Engineer: The target is a HicB-like antitoxin domain-containing protein, with this sequence: MKSLKDYTIVIRPDDNNTYVAYVPAIEGCHAWGETSEAARAELDNVFAMILEEYQEMNRSFPQDVELLVANAS

The starting design is an 83-residue minibinder: SPPRRIRAEFFVRDRAQADRAWALVKNAPLNVKAAGSRVPGPRVNGYVVFTAYMRPKSPSPEADRELDELFARLEALAVEVRQ

In silico complex, binder last:
């Protein structure tokens, strides 16, 4: 079973001191929150709901994408 | 038959309305499981896109009413809804 820890996650500040979190490999798997922790917690919920949808449709869950450049400063 | 669930995009006018949508999802009714997400980065077509996911925790008439109520409250914040 796939879990969020198997994917590259991006968490970044958004406007108005809020945070957005998303999984680049999975379309529509993004969330926001008032803190980075809140954005990540909501991302866990979104991920679980998308995974359930793929399972109900008998579709393979997307493979992670490698962000070979995204982690360079 | 498939379980009842709703995934919908709510196009809201600004960040304040997106924050209100978030509050509705965070405080979802007792018998509903809900989550919300927002498109990363700039507004789409001058609006903020707030995507909501919602479903009954278990089938019941109460959960169905609560799901419909939550959807309606989110819809009231939006200028357009896409499912």
């Amino acid at each position: 079973m796939k879990s969020l820890k198997d994917y590259t996650i991006v968490i970044r500040p958004d406007d108005n001191n809020t945070y957005v979190a998303y999984v680049p490999a999975i379309e529509g798997c993004h969330a926001w929150g008032e803190t980075s922790e809140a954005a990540r917690a909501e991302l866990d919920n979104v991920f679980a709901m998308i995974l359930e949808e793929y399972q109900e449709m008998n579709r393979s869950f997307p493979q992670d994408v490698e962000l070979l450049v995204a982690n360079a400063s | 038959s498939p379980p009842r669930r709703i995934r919908a995009e709510f196009f809201v006018r600004d960040r304040a309305q997106a924050d209100r949508a978030w509050a509705l999802v965070k405080n979802a009714p007792l018998n509903v499981k809900a989550a919300g997400s927002r498109v990363p980065g700039p507004r789409v077509n001058g609006y903020v896109v707030f995507t909501a996911y919602m479903r009954p925790k278990s089938p019941s008439p109460e959960a169905d009413r609560e799901l419909d109520e939550l959807f309606a409250r989110l819809e009231a914040l939006a200028v357009e809804v896409r499912q």

How does it sit?

Analyst: All structures and binding outcomes here are computed, not measured. The binder's second strand and the following loop run from the target's helix at E42, N45 and V46 to its strands at H30 and D14. Binder W22 rests on target W32, binder Y53 lies against target V46, M49 and I50, and binder R5 and R55 form salt bridges with target E52.

Engineer: Binder A35 touches target N45 and V46, and binder V39 touches target H30. How does swapping A to Q at position 35 and V to M at position 39 change binding?

Analyst: It erodes predicted binding, so the start remains our reference. No reliable pose emerges, leaving no contacts to explain the loss.

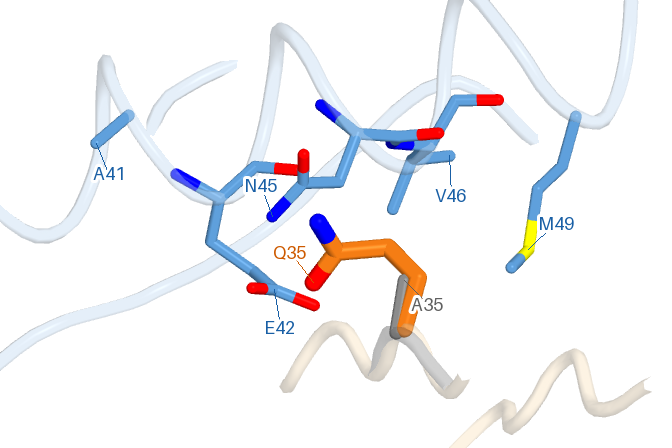
A to Q at position 35, overlaid on the earlier pose near target N45 and V46, with the old side chain gray, the new one orange and target residues blue. Throughout, dashed lines are the polar contacts of just the one model drawn; the text goes by what most predictions agree on, which may be fewer bonds.

Engineer: Binder W22, in the first helix, contacts target W32, while binder R38 pairs with target D14. Is binding lost with W to E at position 22 and R to N at position 38?

Analyst: Yes, predicted binding declines, and the binder's placement becomes uncertain. Removing an aromatic ring or a positive charge beside an acid could each be responsible.

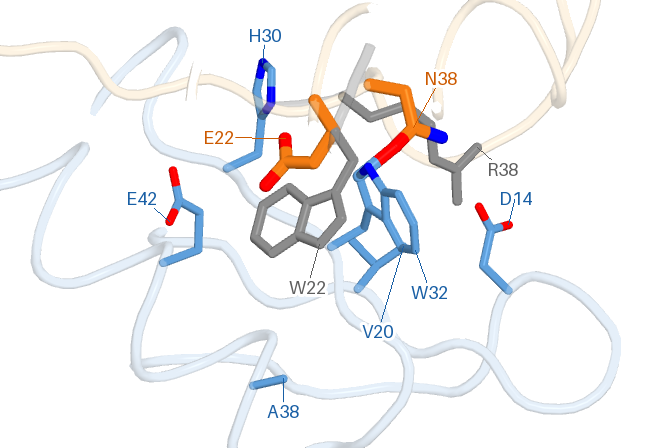
R to N at position 38 and W to E at position 22, with target D14, H30 and W32.

Engineer: Binder R15 grazes target D15, N16, T18 and W32. Binder S37 hydrogen-bonds to the target's H30 backbone and touches its A31. A colleague expects weaker binding from R to K at position 15 with S to R at position 37. Do you agree?

Analyst: Yes, the prediction is weaker, with no dependable pose. Arginine may be too bulky for serine's place against the target backbone, though neither swap is isolated.

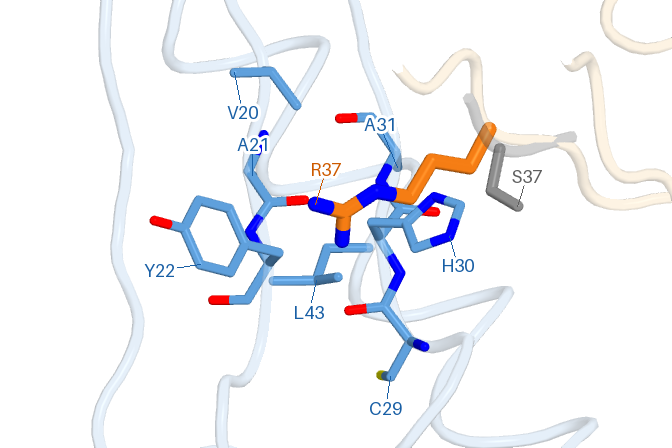
S to R at position 37, overlaid on the earlier pose near target H30 and A31.

Engineer: Binder V39 leans on target H30, and binder K57 has no lasting contact. Does V to N at position 39 with K to E at position 57 impair binding?

Analyst: No, it improves predicted binding and becomes the reference. Binder N39 still leans on target H30, and binder E57 finds no steady partner. A polar residue may suit that histidine, but these contacts don't explain the gain.

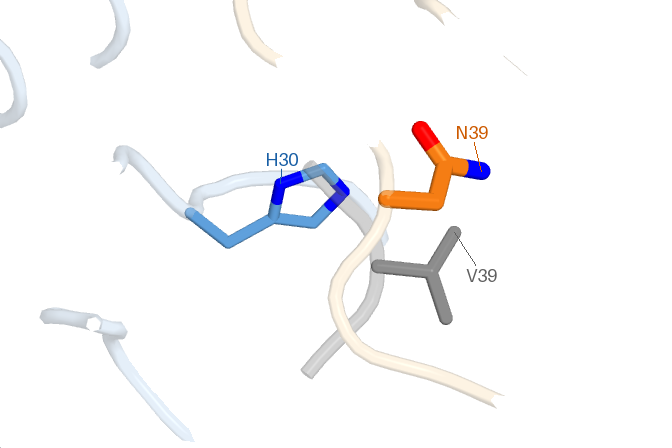
V to N at position 39, beside target H30.

Engineer: Binder A34 has no regular partner, while its neighbor A35 starts out against target N45 and V46. Does A to K at position 34 with A to S at position 35 make a poorer binder?

Analyst: Yes, a far poorer one is predicted, without a clear pose. Losing both alanines might disturb how the strand sits, but that is conjecture.

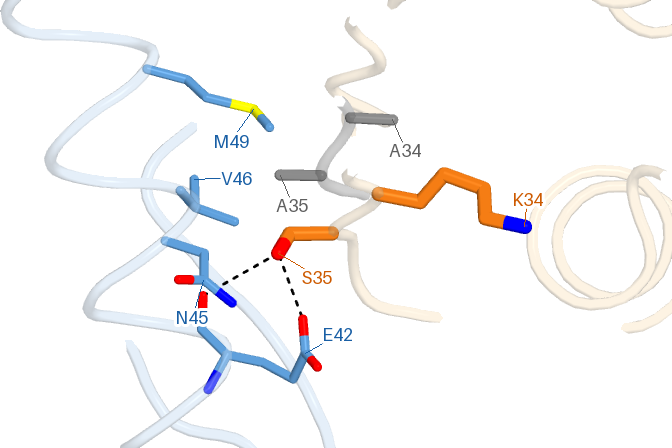
A to K at position 34 and A to S at position 35, with target N45 and V46.

Engineer: Binder R7, on the first strand, forms a salt bridge with target E53, and binder N39 touches target H30. What do R to Q at position 7 and N to M at position 39 do?

Analyst: They sharply erode modelled binding, and no pose is trustworthy. Glutamine cannot keep the salt bridge. Methionine at 39 also appears in another losing design, so either swap could matter.

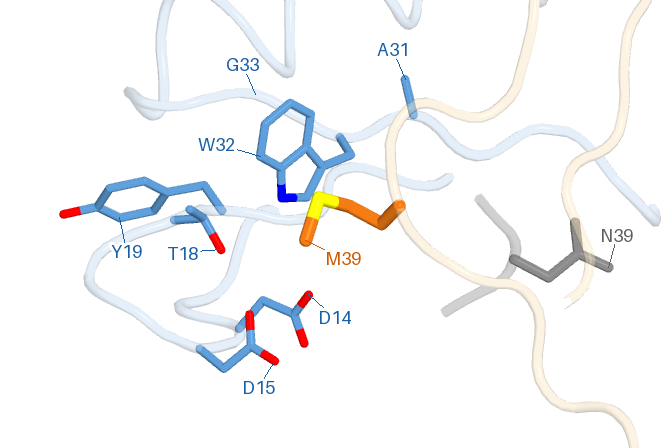
N to M at position 39, overlaid on the earlier pose, with target D14, A31 and W32.

Engineer: Binder V12 makes no steady contact, and binder N39 sits against target H30. Is binding lost with V to L at position 12 and N to D at position 39?

Analyst: No, a gain is predicted, and this becomes the reference. Binder D39 adds a hydrogen bond to target H30, plausibly because a carboxylate is a good acceptor for histidine. Binder L12 has no steady contact but may contribute indirectly. Binder R15 and A18 now meet target W32, while binder A35 eases off the target helix.

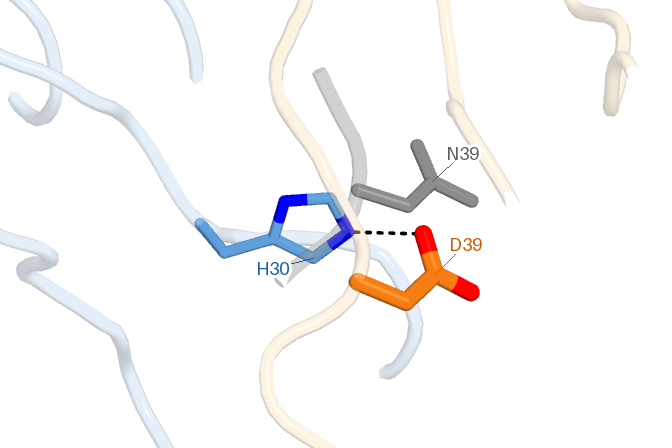
N to D at position 39, beside target H30.

Engineer: Binder R5 bridges to target E52 and E56. Binder P40 nestles against target Y22 and H30, with a backbone hydrogen bond to target R12. My colleague suspects R to M at position 5 with P to R at position 40 weakens binding. Is that so?

Analyst: Yes, greatly, according to the prediction, which settles on no pose. Methionine cannot pair with glutamates, and replacing proline may loosen the loop while bringing positive charge near target R12.

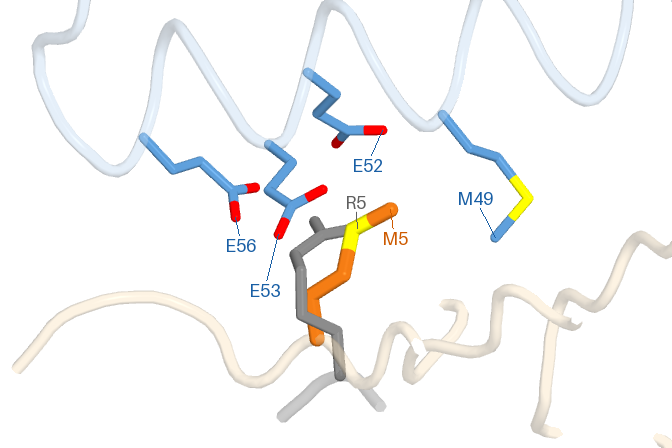
R to M at position 5, with target E52, E53 and E56.

Engineer: Binder A18 and W22 both touch target W32, the latter also reaching target T18 and G33. Does A to W at position 18 with W to M at position 22 impair binding?

Analyst: Yes, computed binding is badly impaired and the arrangement is unresolved. Tryptophan at 18 may crowd the contact, while methionine offers no flat ring to target W32.

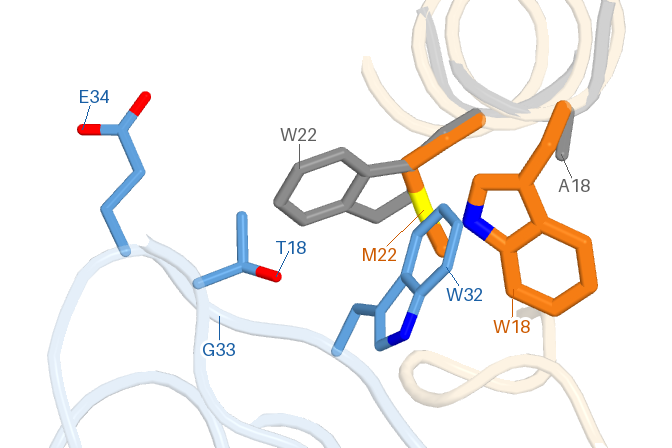
A to W at position 18 and W to M at position 22, overlaid on the earlier pose near target T18 and W32.

Engineer: Binder R15 now forms salt bridges with target D14 and D15 and a hydrogen bond with target T18. Binder W22 covers target W32. Is the design with R to A at position 15 and W to R at position 22 poorer?

Analyst: Yes, it is predicted to bind more poorly. Binder R22 still reaches target W32, but binder A15 holds no steady contact, and binder S37 loses its bond to the target's A31 backbone. The missing salt bridges are a likely cause.

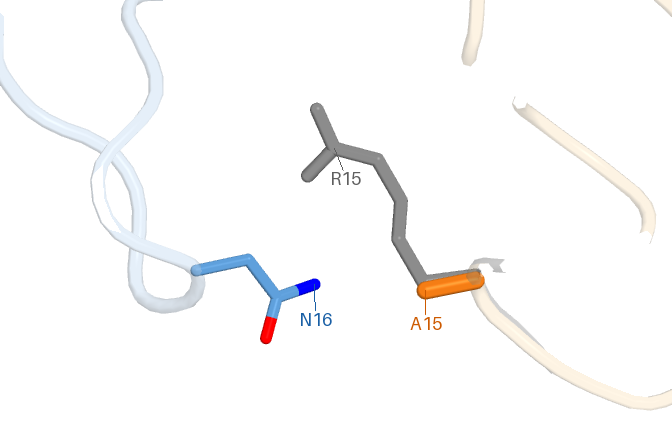
R to A at position 15 near target N16, with the old binder overlaid on the new pose.

Engineer: Binder R15 and R38 share target D14 as a salt-bridge partner. How is binding affected by R to D at position 15 and R to W at position 38?

Analyst: It falls steeply in the prediction, with no credible pose. The target's acidic D14 and D15 lose these positive partners and would probably repel the incoming aspartate.

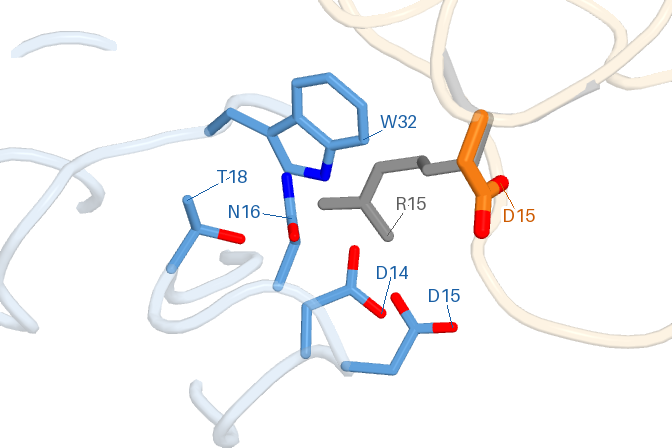
R to D at position 15, overlaid on the earlier pose near target D14 and D15.

Engineer: Binder R38 engages target D14, H30 and W32, and binder P40 meets target R12, Y22 and H30. Is binding lost with R to I at position 38 and P to V at position 40?

Analyst: Yes, modelled binding declines heavily. Binder I38 touches target W32 and binder V40 touches target V20, but the salt bridges from binder positions 38 and 15 disappear. New contacts with target E42 and N45 apparently cannot compensate.

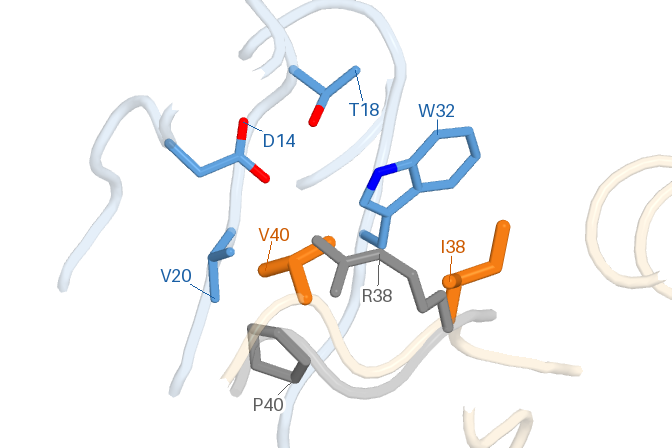
R to I at position 38 and P to V at position 40 near target D14, V20 and W32, with the old binder overlaid on the new pose.

Engineer: With binder R15 on target D14 and D15, and binder W22 on target W32, my colleague thinks R to N at position 15 plus W to F at position 22 binds worse. Your opinion?

Analyst: The prediction agrees. Binder F22 keeps a ring on target W32, and binder K26 gains a salt bridge to target E42, but binder N15 only brushes target D15. A short, neutral amide seems a poor substitute for arginine.

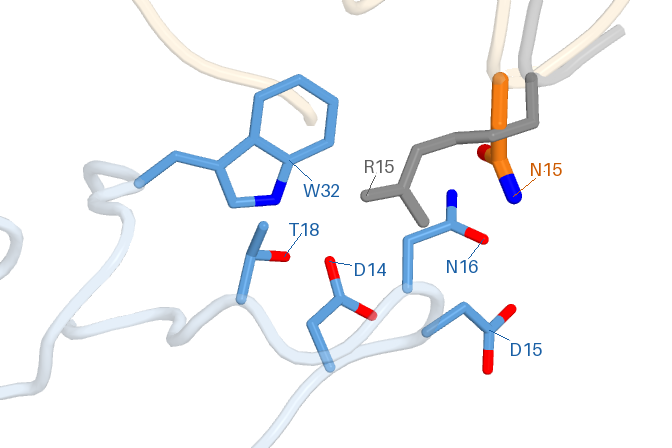
R to N at position 15, with target D14, D15 and W32.

Engineer: Binder T51, on the third strand, skims target H30, while binder R15 holds the acidic pair. Does R to I at position 15 with T to Q at position 51 impair binding?

Analyst: Yes, expected binding is impaired. Binder Q51 gains a hydrogen bond to the target's G28 backbone, and binder R38 picks up target D15. However, binder I15 hardly reaches the target, and binder D39 loses its hydrogen bond to target H30. Those losses probably outweigh the gains.

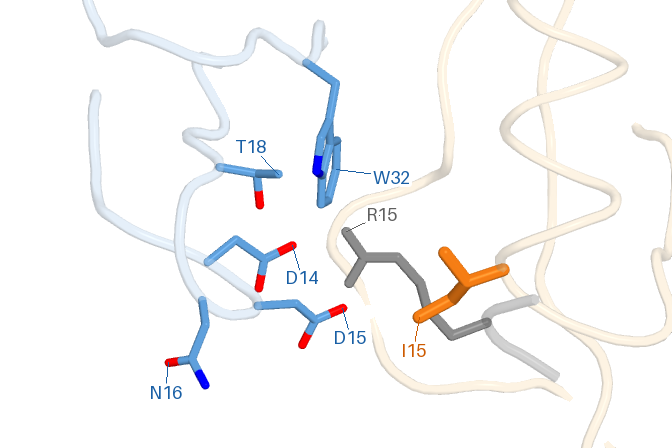
R to I at position 15, with target D14, D15 and T18.

Engineer: Binder W22 lies on target T18, W32 and G33, and binder D39 hydrogen-bonds to target H30. Does W to R at position 22 with D to P at position 39 give a poorer binder?

Analyst: Yes, much poorer in the prediction. Binder R22 retains only target W32, and binder P39 touches target H30 without the hydrogen bond. Binder S37 also leaves target A31, suggesting that the neighboring strand shifts.

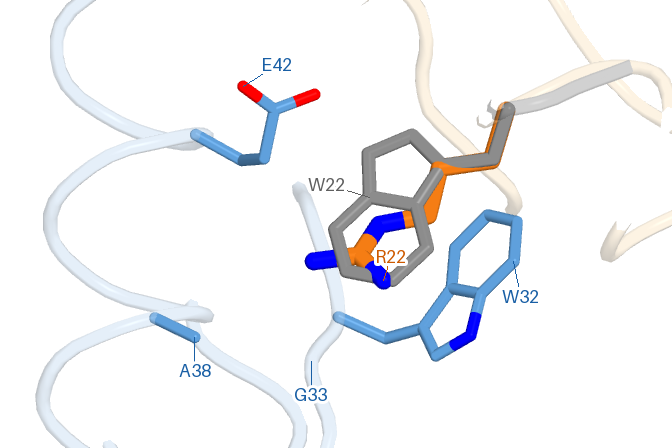
W to R at position 22 near target W32 and G33, with the old binder overlaid on the new pose.

Engineer: Binder A21 has no stable contact, and binder A35 now only grazes target E42, V46 and M49. How do A to M at position 21 and A to R at position 35 change binding?

Analyst: They boost predicted binding, giving a new reference. Binder R35 forms a salt bridge with target E42 and lies along target N45 and M49. Its reach and charge probably outweigh losses elsewhere, including binder R15's bond to target T18. Binder M21 finds no steady partner, though an indirect contribution is possible.

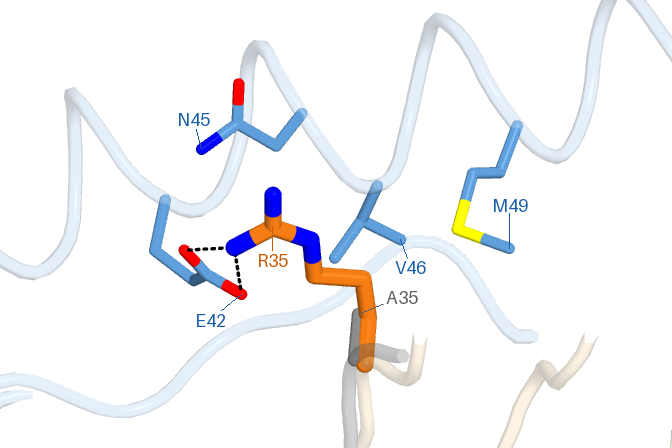
A to R at position 35, with target E42, N45 and M49.

Engineer: Binder E9 sits near the like-charged target E27, and binder R35 pairs with target E42. Is binding lost with E to R at position 9 and R to N at position 35?

Analyst: Yes, computed binding declines. Binder R9 makes no lasting contact, while binder N35 hydrogen-bonds to target E42 and touches target V46. Relieving the repulsion apparently does not repay the lost salt bridge.

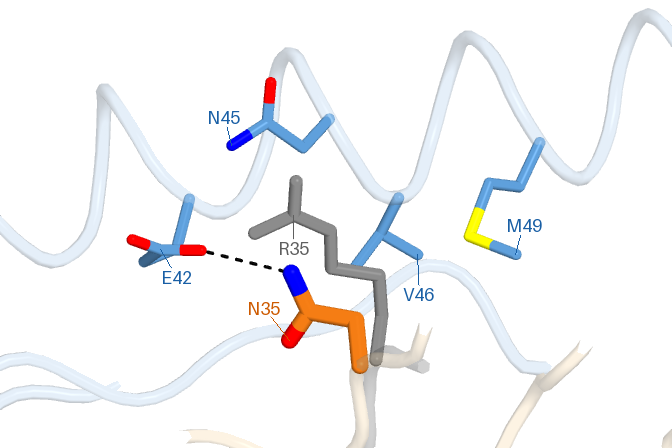
R to N at position 35, with target E42 and V46.

Engineer: Which design is best overall?

Analyst: The current reference, predicted to bind far better than the start, with a confidently modelled interface. It carries V to L at position 12, A to M at position 21, A to R at position 35, V to D at position 39 and K to E at position 57.

Its sequence is: SPPRRIRAEFFLRDRAQADRMWALVKNAPLNVKARGSRDPGPRVNGYVVFTAYMRPESPSPEADRELDELFARLEALAVEVRQ

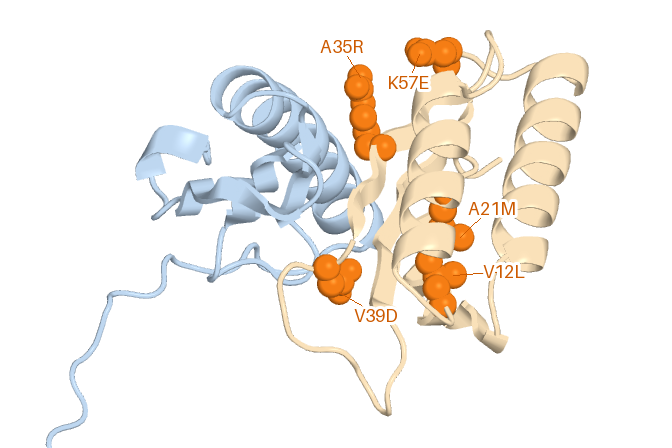
The final complex, with the target pale blue, the binder pale orange and side chains that differ from the start as orange spheres.

Engineer: What does this target want from a binder?

Analyst: The predictions favor long, positive side chains facing its acids: binder R15 and R38 at target D14 and D15, binder R35 at target E42, and binder R5, R7 and R55 along target E52, E53 and E56. They also favor keeping binder W22 on target W32, and a small S37, polar D39 and rigid P40 on the binder around target H30. Binder Y53 covers target M49 and I50, though no swap probes it.

Because the swaps come in pairs, each position's preference is an inference. The predictions argue against removing those arginines, replacing the tryptophan, adding bulk at binder positions 18 or 37, or putting methionine or proline at binder position 39.